Engineer: The target is a DUF2493 domain-containing protein: MAPFRVVIAGSRQFSDFGLLCERLDALLANKLAQGFEVVVLSGACRGADALGERYAQERGFAVERFPAEWAAFGRSAGPVRNRSMAQACDAAVVFWDGVSRGTANMVSEAQAAGKPVRVVRV

The starting minibinder is: MLSAYVERFLRRIFRGASDEQFERYRREVARHGPGGRELLDEFGEALSDLPEDPTPAEFDRAFQEALDVVERRRR

Folding the sequences together gives this model.
């Protein structure tokens, strides 16, 4: 069964699990119908990342975590982590408040990697 | 928790901070024992939303945000 790797990311203040579920269920329906095994890629932050992991847990999807390595990369740790996720994923779904710079970077990295990205303004 | 990891973390993240801020954050991380790594990770994420060269006040706000998050989880 082929994997479909989706980044679920967003603002650290995002708390609307119902919205996340609604949007991810709709976006993944065709992939699941085609027999893909969904893998959720998580930046391991609170907020949207944590809710994405919860979403995966409730649906029985695997989670692959990409924690930032602050001691190794300093202030570049977030962007380095986001680039790794973008390179590893097949698509990204991002819940963005319009102001978080880290969340904007995730969108930018996915776009730079040529991956489909869906931004949900929240 | 007071290991070389904490020192490298703070030095890598924290280039513009005063010695007083550095020591205050170091003591606070130490007080959390095993939870100190979680505190540093939250601090790093909060700092990533700030411009390059945060002011001392911005460092303190980011650190307090991380503290609040970690302590809320312990309840």

Where do they meet?

Analyst: One helical stretch of the target presents Trp70, Ala71 and Ala72, followed by Gly74, Arg75, Gly78, Pro79 and Arg81. Nearby lie its Arg12, Cys45, Arg46 and Ser100 to Gly102. The binder faces this arginine-rich surface with helices 1, 3 and 4 and the loop after helix 3. All structures and outcomes here are model predictions, untested by experiment.

Engineer: Were the binder to carry I13R and E45T, how would it fare against the starting parent sequence?

Analyst: Likely worse, so both are dropped. Ile13 in helix 1 rests on the target's Trp70 and Gly74. Glu45 in helix 3 touches the target's Cys45 and Trp70 and forms a salt bridge with its Arg81. The mutant has no reliable predicted placement. Adding positive charge and removing an acid both seem ill suited to a basic surface.

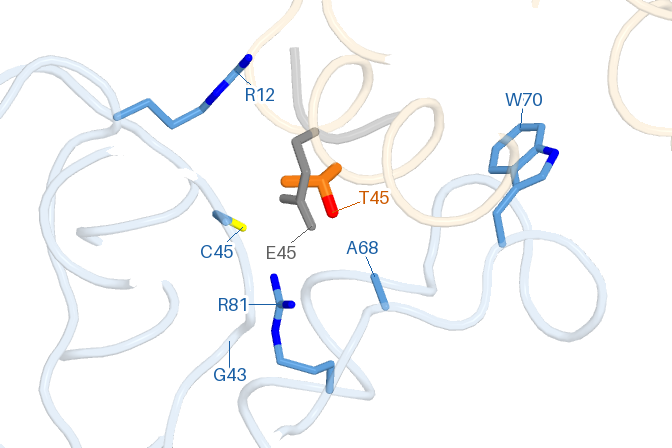
E45T near the target's Trp70 and Arg81, with the old side chain gray, the new one orange and target residues blue. Dashes in these pictures mark polar contacts in a single prediction; only those that persist from model to model count as bonds in the text.

Engineer: True or false: with F9T and V69A, the binder no longer binds as well as the parent sequence.

Analyst: False; it is predicted to bind better, and both are kept. Thr9 in helix 1 still lies against the target's Trp70, and Ala69 in helix 4 against its Arg46. Smaller side chains may let the helices settle more comfortably, but the unchanged partners don't explain the gain.

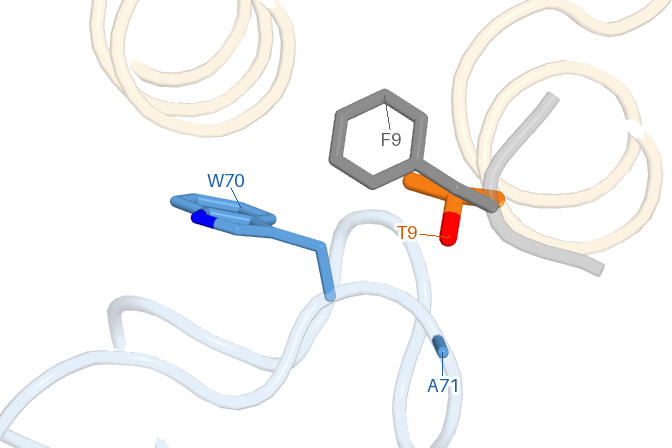
F9T beside the target's Trp70 and Ala71.

Engineer: How would D49Y and E52W change the interaction?

Analyst: They are expected to weaken it greatly, so neither stays. Asp49 in helix 3 pairs with the target's Arg12 and hydrogen-bonds to its Ser100 and the backbone of Arg101 and Gly102. Glu52, in the loop, bonds to the target's Arg75 through its own backbone. The mutant finds no dependable binding position, plausibly because tyrosine cannot replace a compact carboxylate in that polar network.

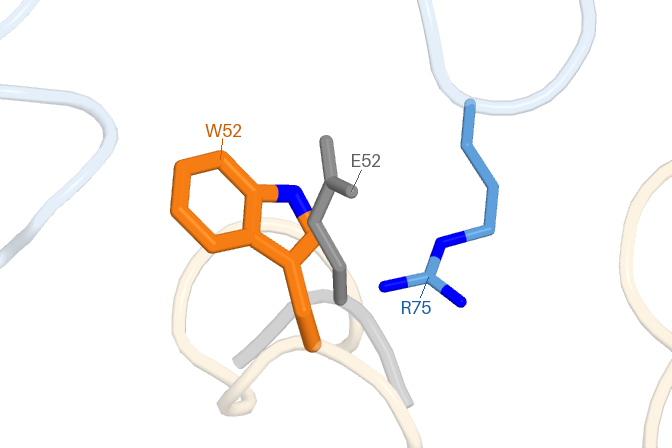
E52W near the target's Arg75, with the mutant overlaid on the parent's pose.

Engineer: With I13L and S48M, how would the binder compare with the parent sequence?

Analyst: Likely better, and this becomes the parent sequence. Leu13 keeps the target's Trp70 and Gly74 and adds Arg75. In helix 3, Ser48 only grazes the target, whereas Met48 lies across its Trp70, Gly78, Pro79 and Gly102. The binder's Thr9 also reaches the target's Ala71. Fuller nonpolar packing probably helps, though the credit belongs to the pair.

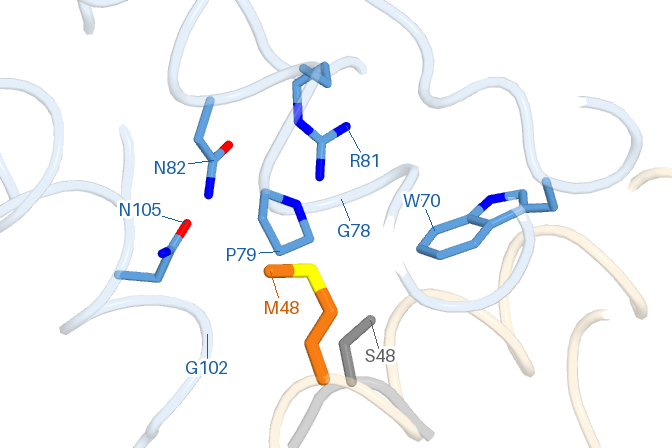
S48M among the target's Trp70, Gly78, Pro79 and Gly102.

Engineer: True or false: R12Y with D49S leaves the binder binding less well.

Analyst: True, much less well by prediction, so both are discarded. The binder's Arg12, in helix 1, touches the target's Ala71 and hydrogen-bonds to its backbone. Ser49 is shorter than aspartate and lacks the charge to pair with the target's Arg12. Again no convincing complex emerges, which suggests Asp49 matters, although it never changes alone.

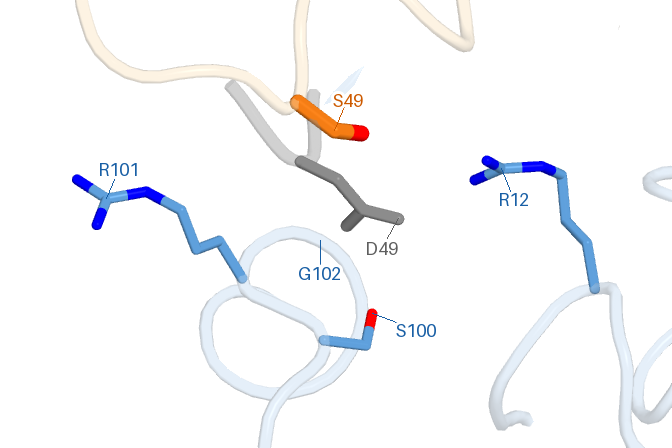
D49S near the target's Arg12, Ser100, Arg101 and Gly102, with the mutant overlaid on the parent's pose.

Engineer: What would L40F and P54L do to the interaction?

Analyst: They would likely weaken it, and the parent sequence stands. Position 40 in helix 3 only brushes the target's Trp70 with either side chain. Pro54 in the loop sits against the target's Arg75, while Leu54 makes no lasting contact. The binder's Leu13 also loses Trp70. Proline's rigidity may help hold the loop against the target.

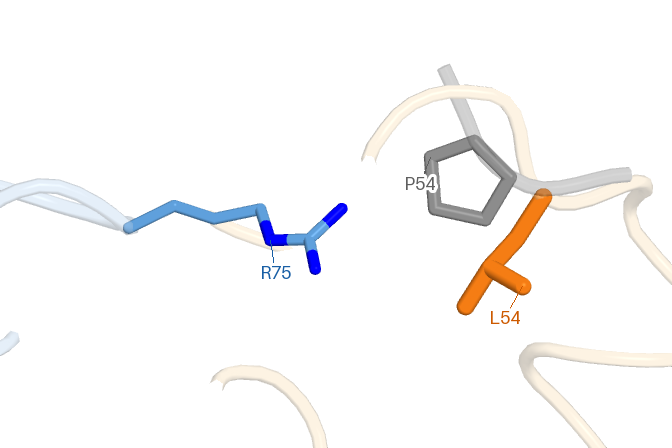
P54L and the target's Arg75.

Engineer: Were the binder to carry E45Y and L47E, how would it fare?

Analyst: Likely far worse, so neither is kept. Tyr45 gives up the charge that pairs with the target's Arg81 and brings a bulky ring. Leu47, also in helix 3, bonds to the target's Arg75 through its backbone, so an acidic side chain there need not gain anything. The mutant has no trustworthy placement from which to read new contacts.

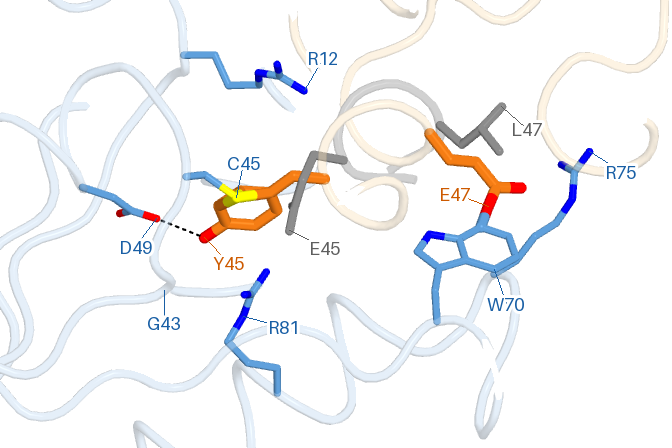
E45Y and L47E near the target's Arg12, Trp70, Arg75 and Arg81.

Engineer: True or false: with A4P and Y5T, the binder loses ground to the parent sequence.

Analyst: False; predicted binding improves, and both carry forward. Position 4 makes no regular target contact before or after. Tyr5 leans on the target's Ala71, which Thr5 hardly reaches, so the contacts don't account for the gain. Proline is often tolerated in a helix's first turn, and the pair may suit the start of helix 1.

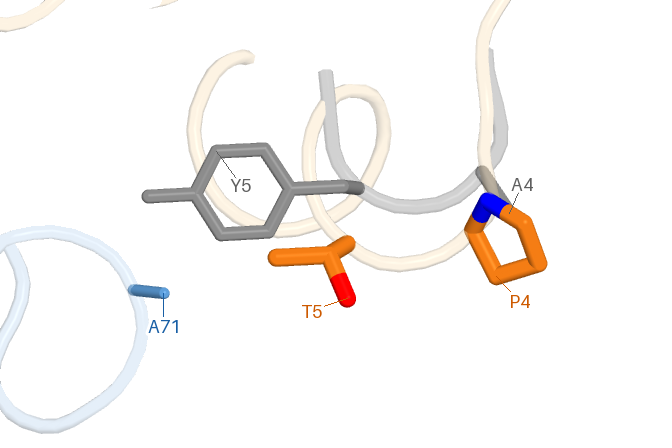
Y5T and A4P near the target's Ala71.

Engineer: How would T5F and F59K affect the interaction?

Analyst: They are predicted to weaken it sharply, and both are dropped. Phe5 restores packing on the target's Ala71, and the binder's Met48 picks up the target's Asn105. However, the binder's Thr9 and Leu13 both lose the target's Trp70, and Leu13 loses Arg75 too. In helix 4, Lys59 loses the faint touch of Phe59 on Arg75. Helix 1 may shift, perhaps because lysine disturbs the binder's own packing.

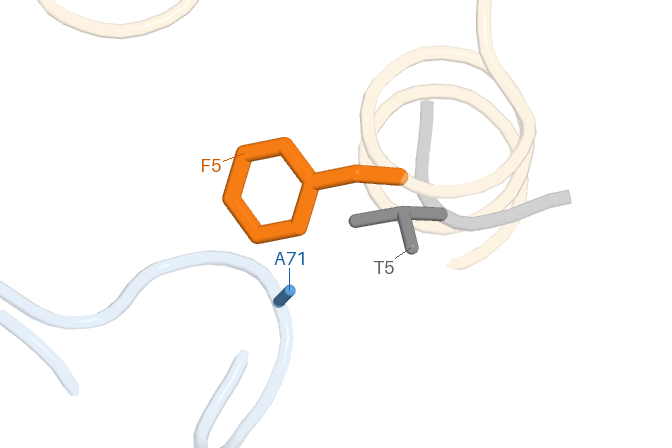
T5F beside the target's Ala71.

Engineer: How would a binder with M48I and F59W fare?

Analyst: Likely far worse, so the parent sequence is unchanged. Ile48 keeps the target's Gly78, Pro79 and Gly102 but misses its Trp70, as the binder's Asp41 now does too. Trp59, like Phe59, only skims the target's Arg75. Branched isoleucine may lack methionine's reach, though the larger ring at 59 could also contribute.

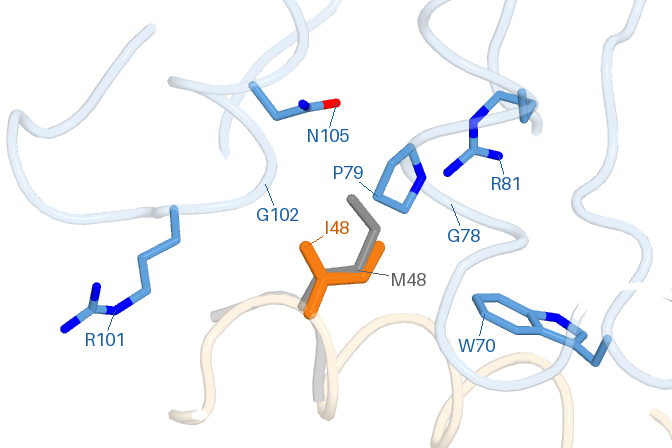
M48I among the target's Trp70, Gly78, Pro79 and Gly102.

Engineer: True or false: with R8F and M48L, the binder no longer binds as well.

Analyst: True, and the predicted drop is large, so neither stays. Position 8 in helix 1 has only marginal contact with the target's Ala71 either way, and the binder's Arg12 gains the target's Phe73. Like isoleucine, Leu48 keeps the target's glycines and Pro79 but loses Trp70. That repeated loss suggests it takes a long, unbranched side chain to span the patch.

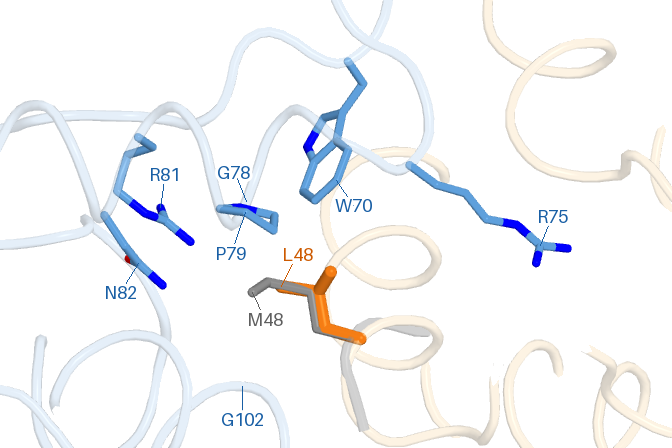
M48L among the target's Trp70, Gly78, Pro79 and Gly102.

Engineer: How would D41S and L50A change the interaction?

Analyst: They are expected to strengthen it, and both join the parent sequence. Asp41 in helix 3 simply rests against the target's Trp70, while Ser41 hydrogen-bonds to it. Loop position 50 stays at the fringe of the target's Arg101. Meanwhile, the backbone of the binder's Glu52 bonds to the target's Arg75, and Pro54 packs against that arginine. The new bond, a better-seated loop or both could be responsible.

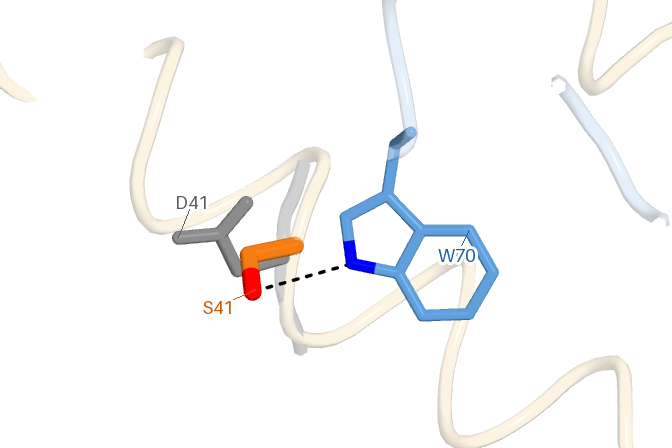
D41S beside the target's Trp70.

Engineer: Were the binder to carry D19P and F43Y, how would it compare?

Analyst: Likely worse, so both are set aside. Neither position 19 in helix 2 nor 43 in helix 3 has a stable target contact, before or after. Yet helix 3 loses hydrogen bonds: Ser41 to the target's Trp70, the Glu45 backbone to its Arg12, and the Met48 backbone to its Gly102. The effect seems indirect, perhaps through how the binder's helices fit together.

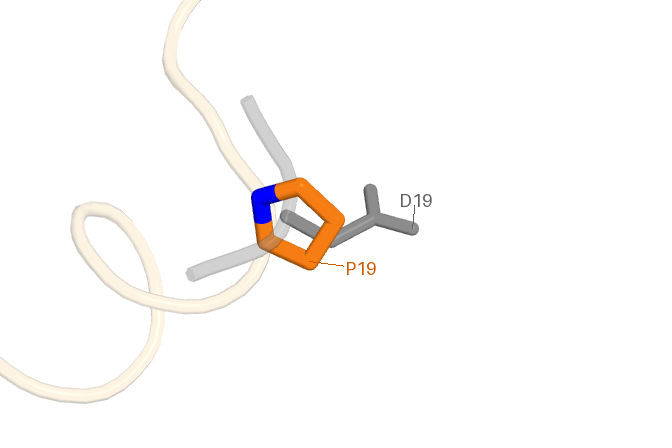
D19P, with no target residue close enough to show.

Engineer: True or false: with V6E and H32F, the binder binds less well than the parent sequence.

Analyst: False; it is predicted to bind about as well, and the parent sequence is retained. Positions 6 in helix 1 and 32 in helix 2 make no sustained target contact in either form. The backbone of the binder's Pro51 gains a bond to the target's Arg75, while that of Met48 loses its bond to the target's Gly102. These may roughly cancel.

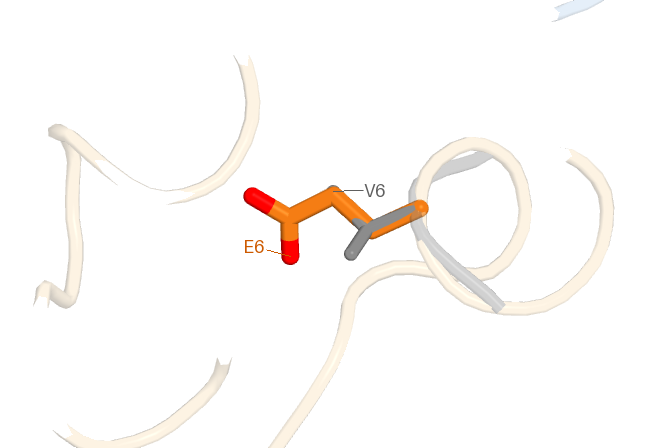
V6E, with no target residue near enough to draw.

Engineer: What would E45S and F59M do to the interaction?

Analyst: They would likely weaken it severely, so neither is adopted. Ser45 has neither the length nor the charge for the salt bridge to the target's Arg81, and Met59 removes the aromatic ring near its Arg75. No well-defined complex is predicted. Threonine, tyrosine and serine at 45 all share that result, pointing to the glutamate, although each comes with a second mutation.

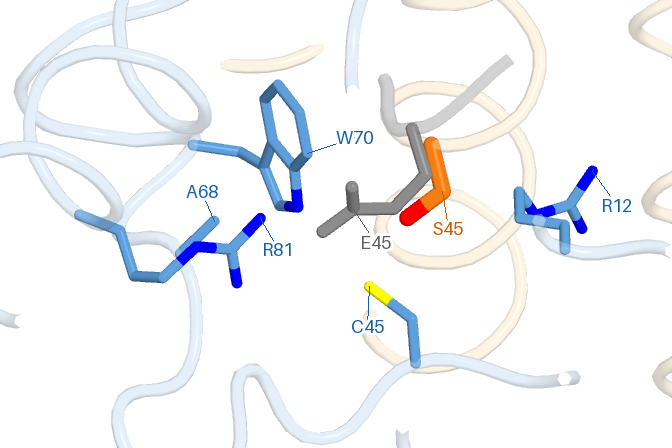
E45S near the target's Arg12, Cys45, Trp70 and Arg81.

Engineer: How would the binder fare with E52D and F59Y?

Analyst: Likely better, and both are kept. Asp52 retains the backbone bond to the target's Arg75, and Tyr59 still only grazes that residue, so the contacts leave the gain unexplained. Both mutations are conservative, preserving the loop's negative charge and a six-membered aromatic ring at 59.

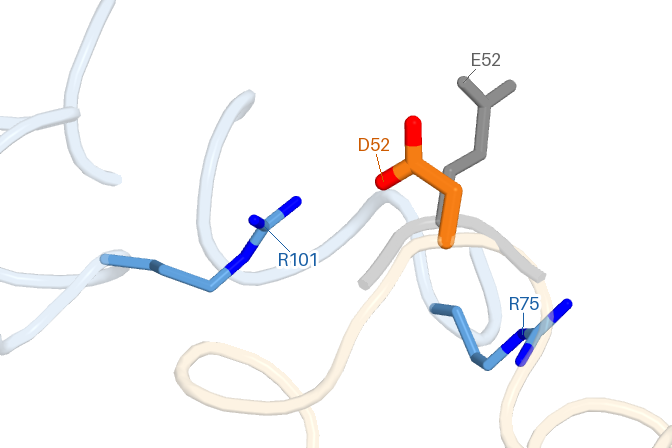
E52D near the target's Arg75 and Arg101.

Engineer: Which design comes out best overall?

Analyst: That mutant, carrying A4P, Y5T, F9T, I13L, D41S, S48M, L50A, E52D, F59Y and V69A. It is predicted to bind far better than the starting design, with a confidently modelled interface.

Its sequence is: MLSPTVERTLRRLFRGASDEQFERYRREVARHGPGGRELLSEFGEALMDAPDDPTPAEYDRAFQEALDAVERRRR

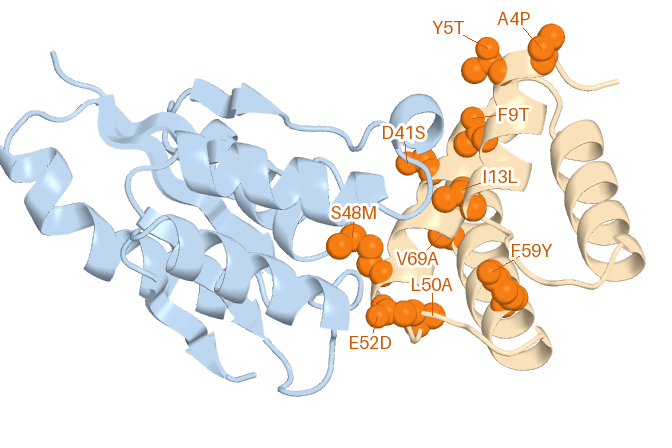
The whole final complex, with the target pale blue, the binder pale orange and side chains that differ from the start as orange spheres.

Engineer: What does this target want from a binder?

Analyst: The predictions favor acids facing the target's arginines: Glu45 for Arg81, and Asp49 for Arg12 and the Ser100 to Gly102 segment. Glu42 and Glu65, never varied, pair with the target's Arg46. Around the target's Trp70, they favor a small Thr9, a nonpolar Leu13, a hydrogen-bonding Ser41 and a flexible Met48 that also covers Gly78, Pro79 and Gly102. The target's Arg75 is met by the binder's Leu47, Pro54 and the backbone of Asp52, with tyrosine or phenylalanine preferred nearby at 59.

Since every mutation comes paired, individual preferences remain inferences. Still, the predictions argue against replacing the acids at 45 and 49, branching at 48, arginine at 13, leucine at 54, and lysine, methionine or tryptophan at 59. They also disfavor changes, even distant ones, that loosen the binder's hold on the target's Trp70.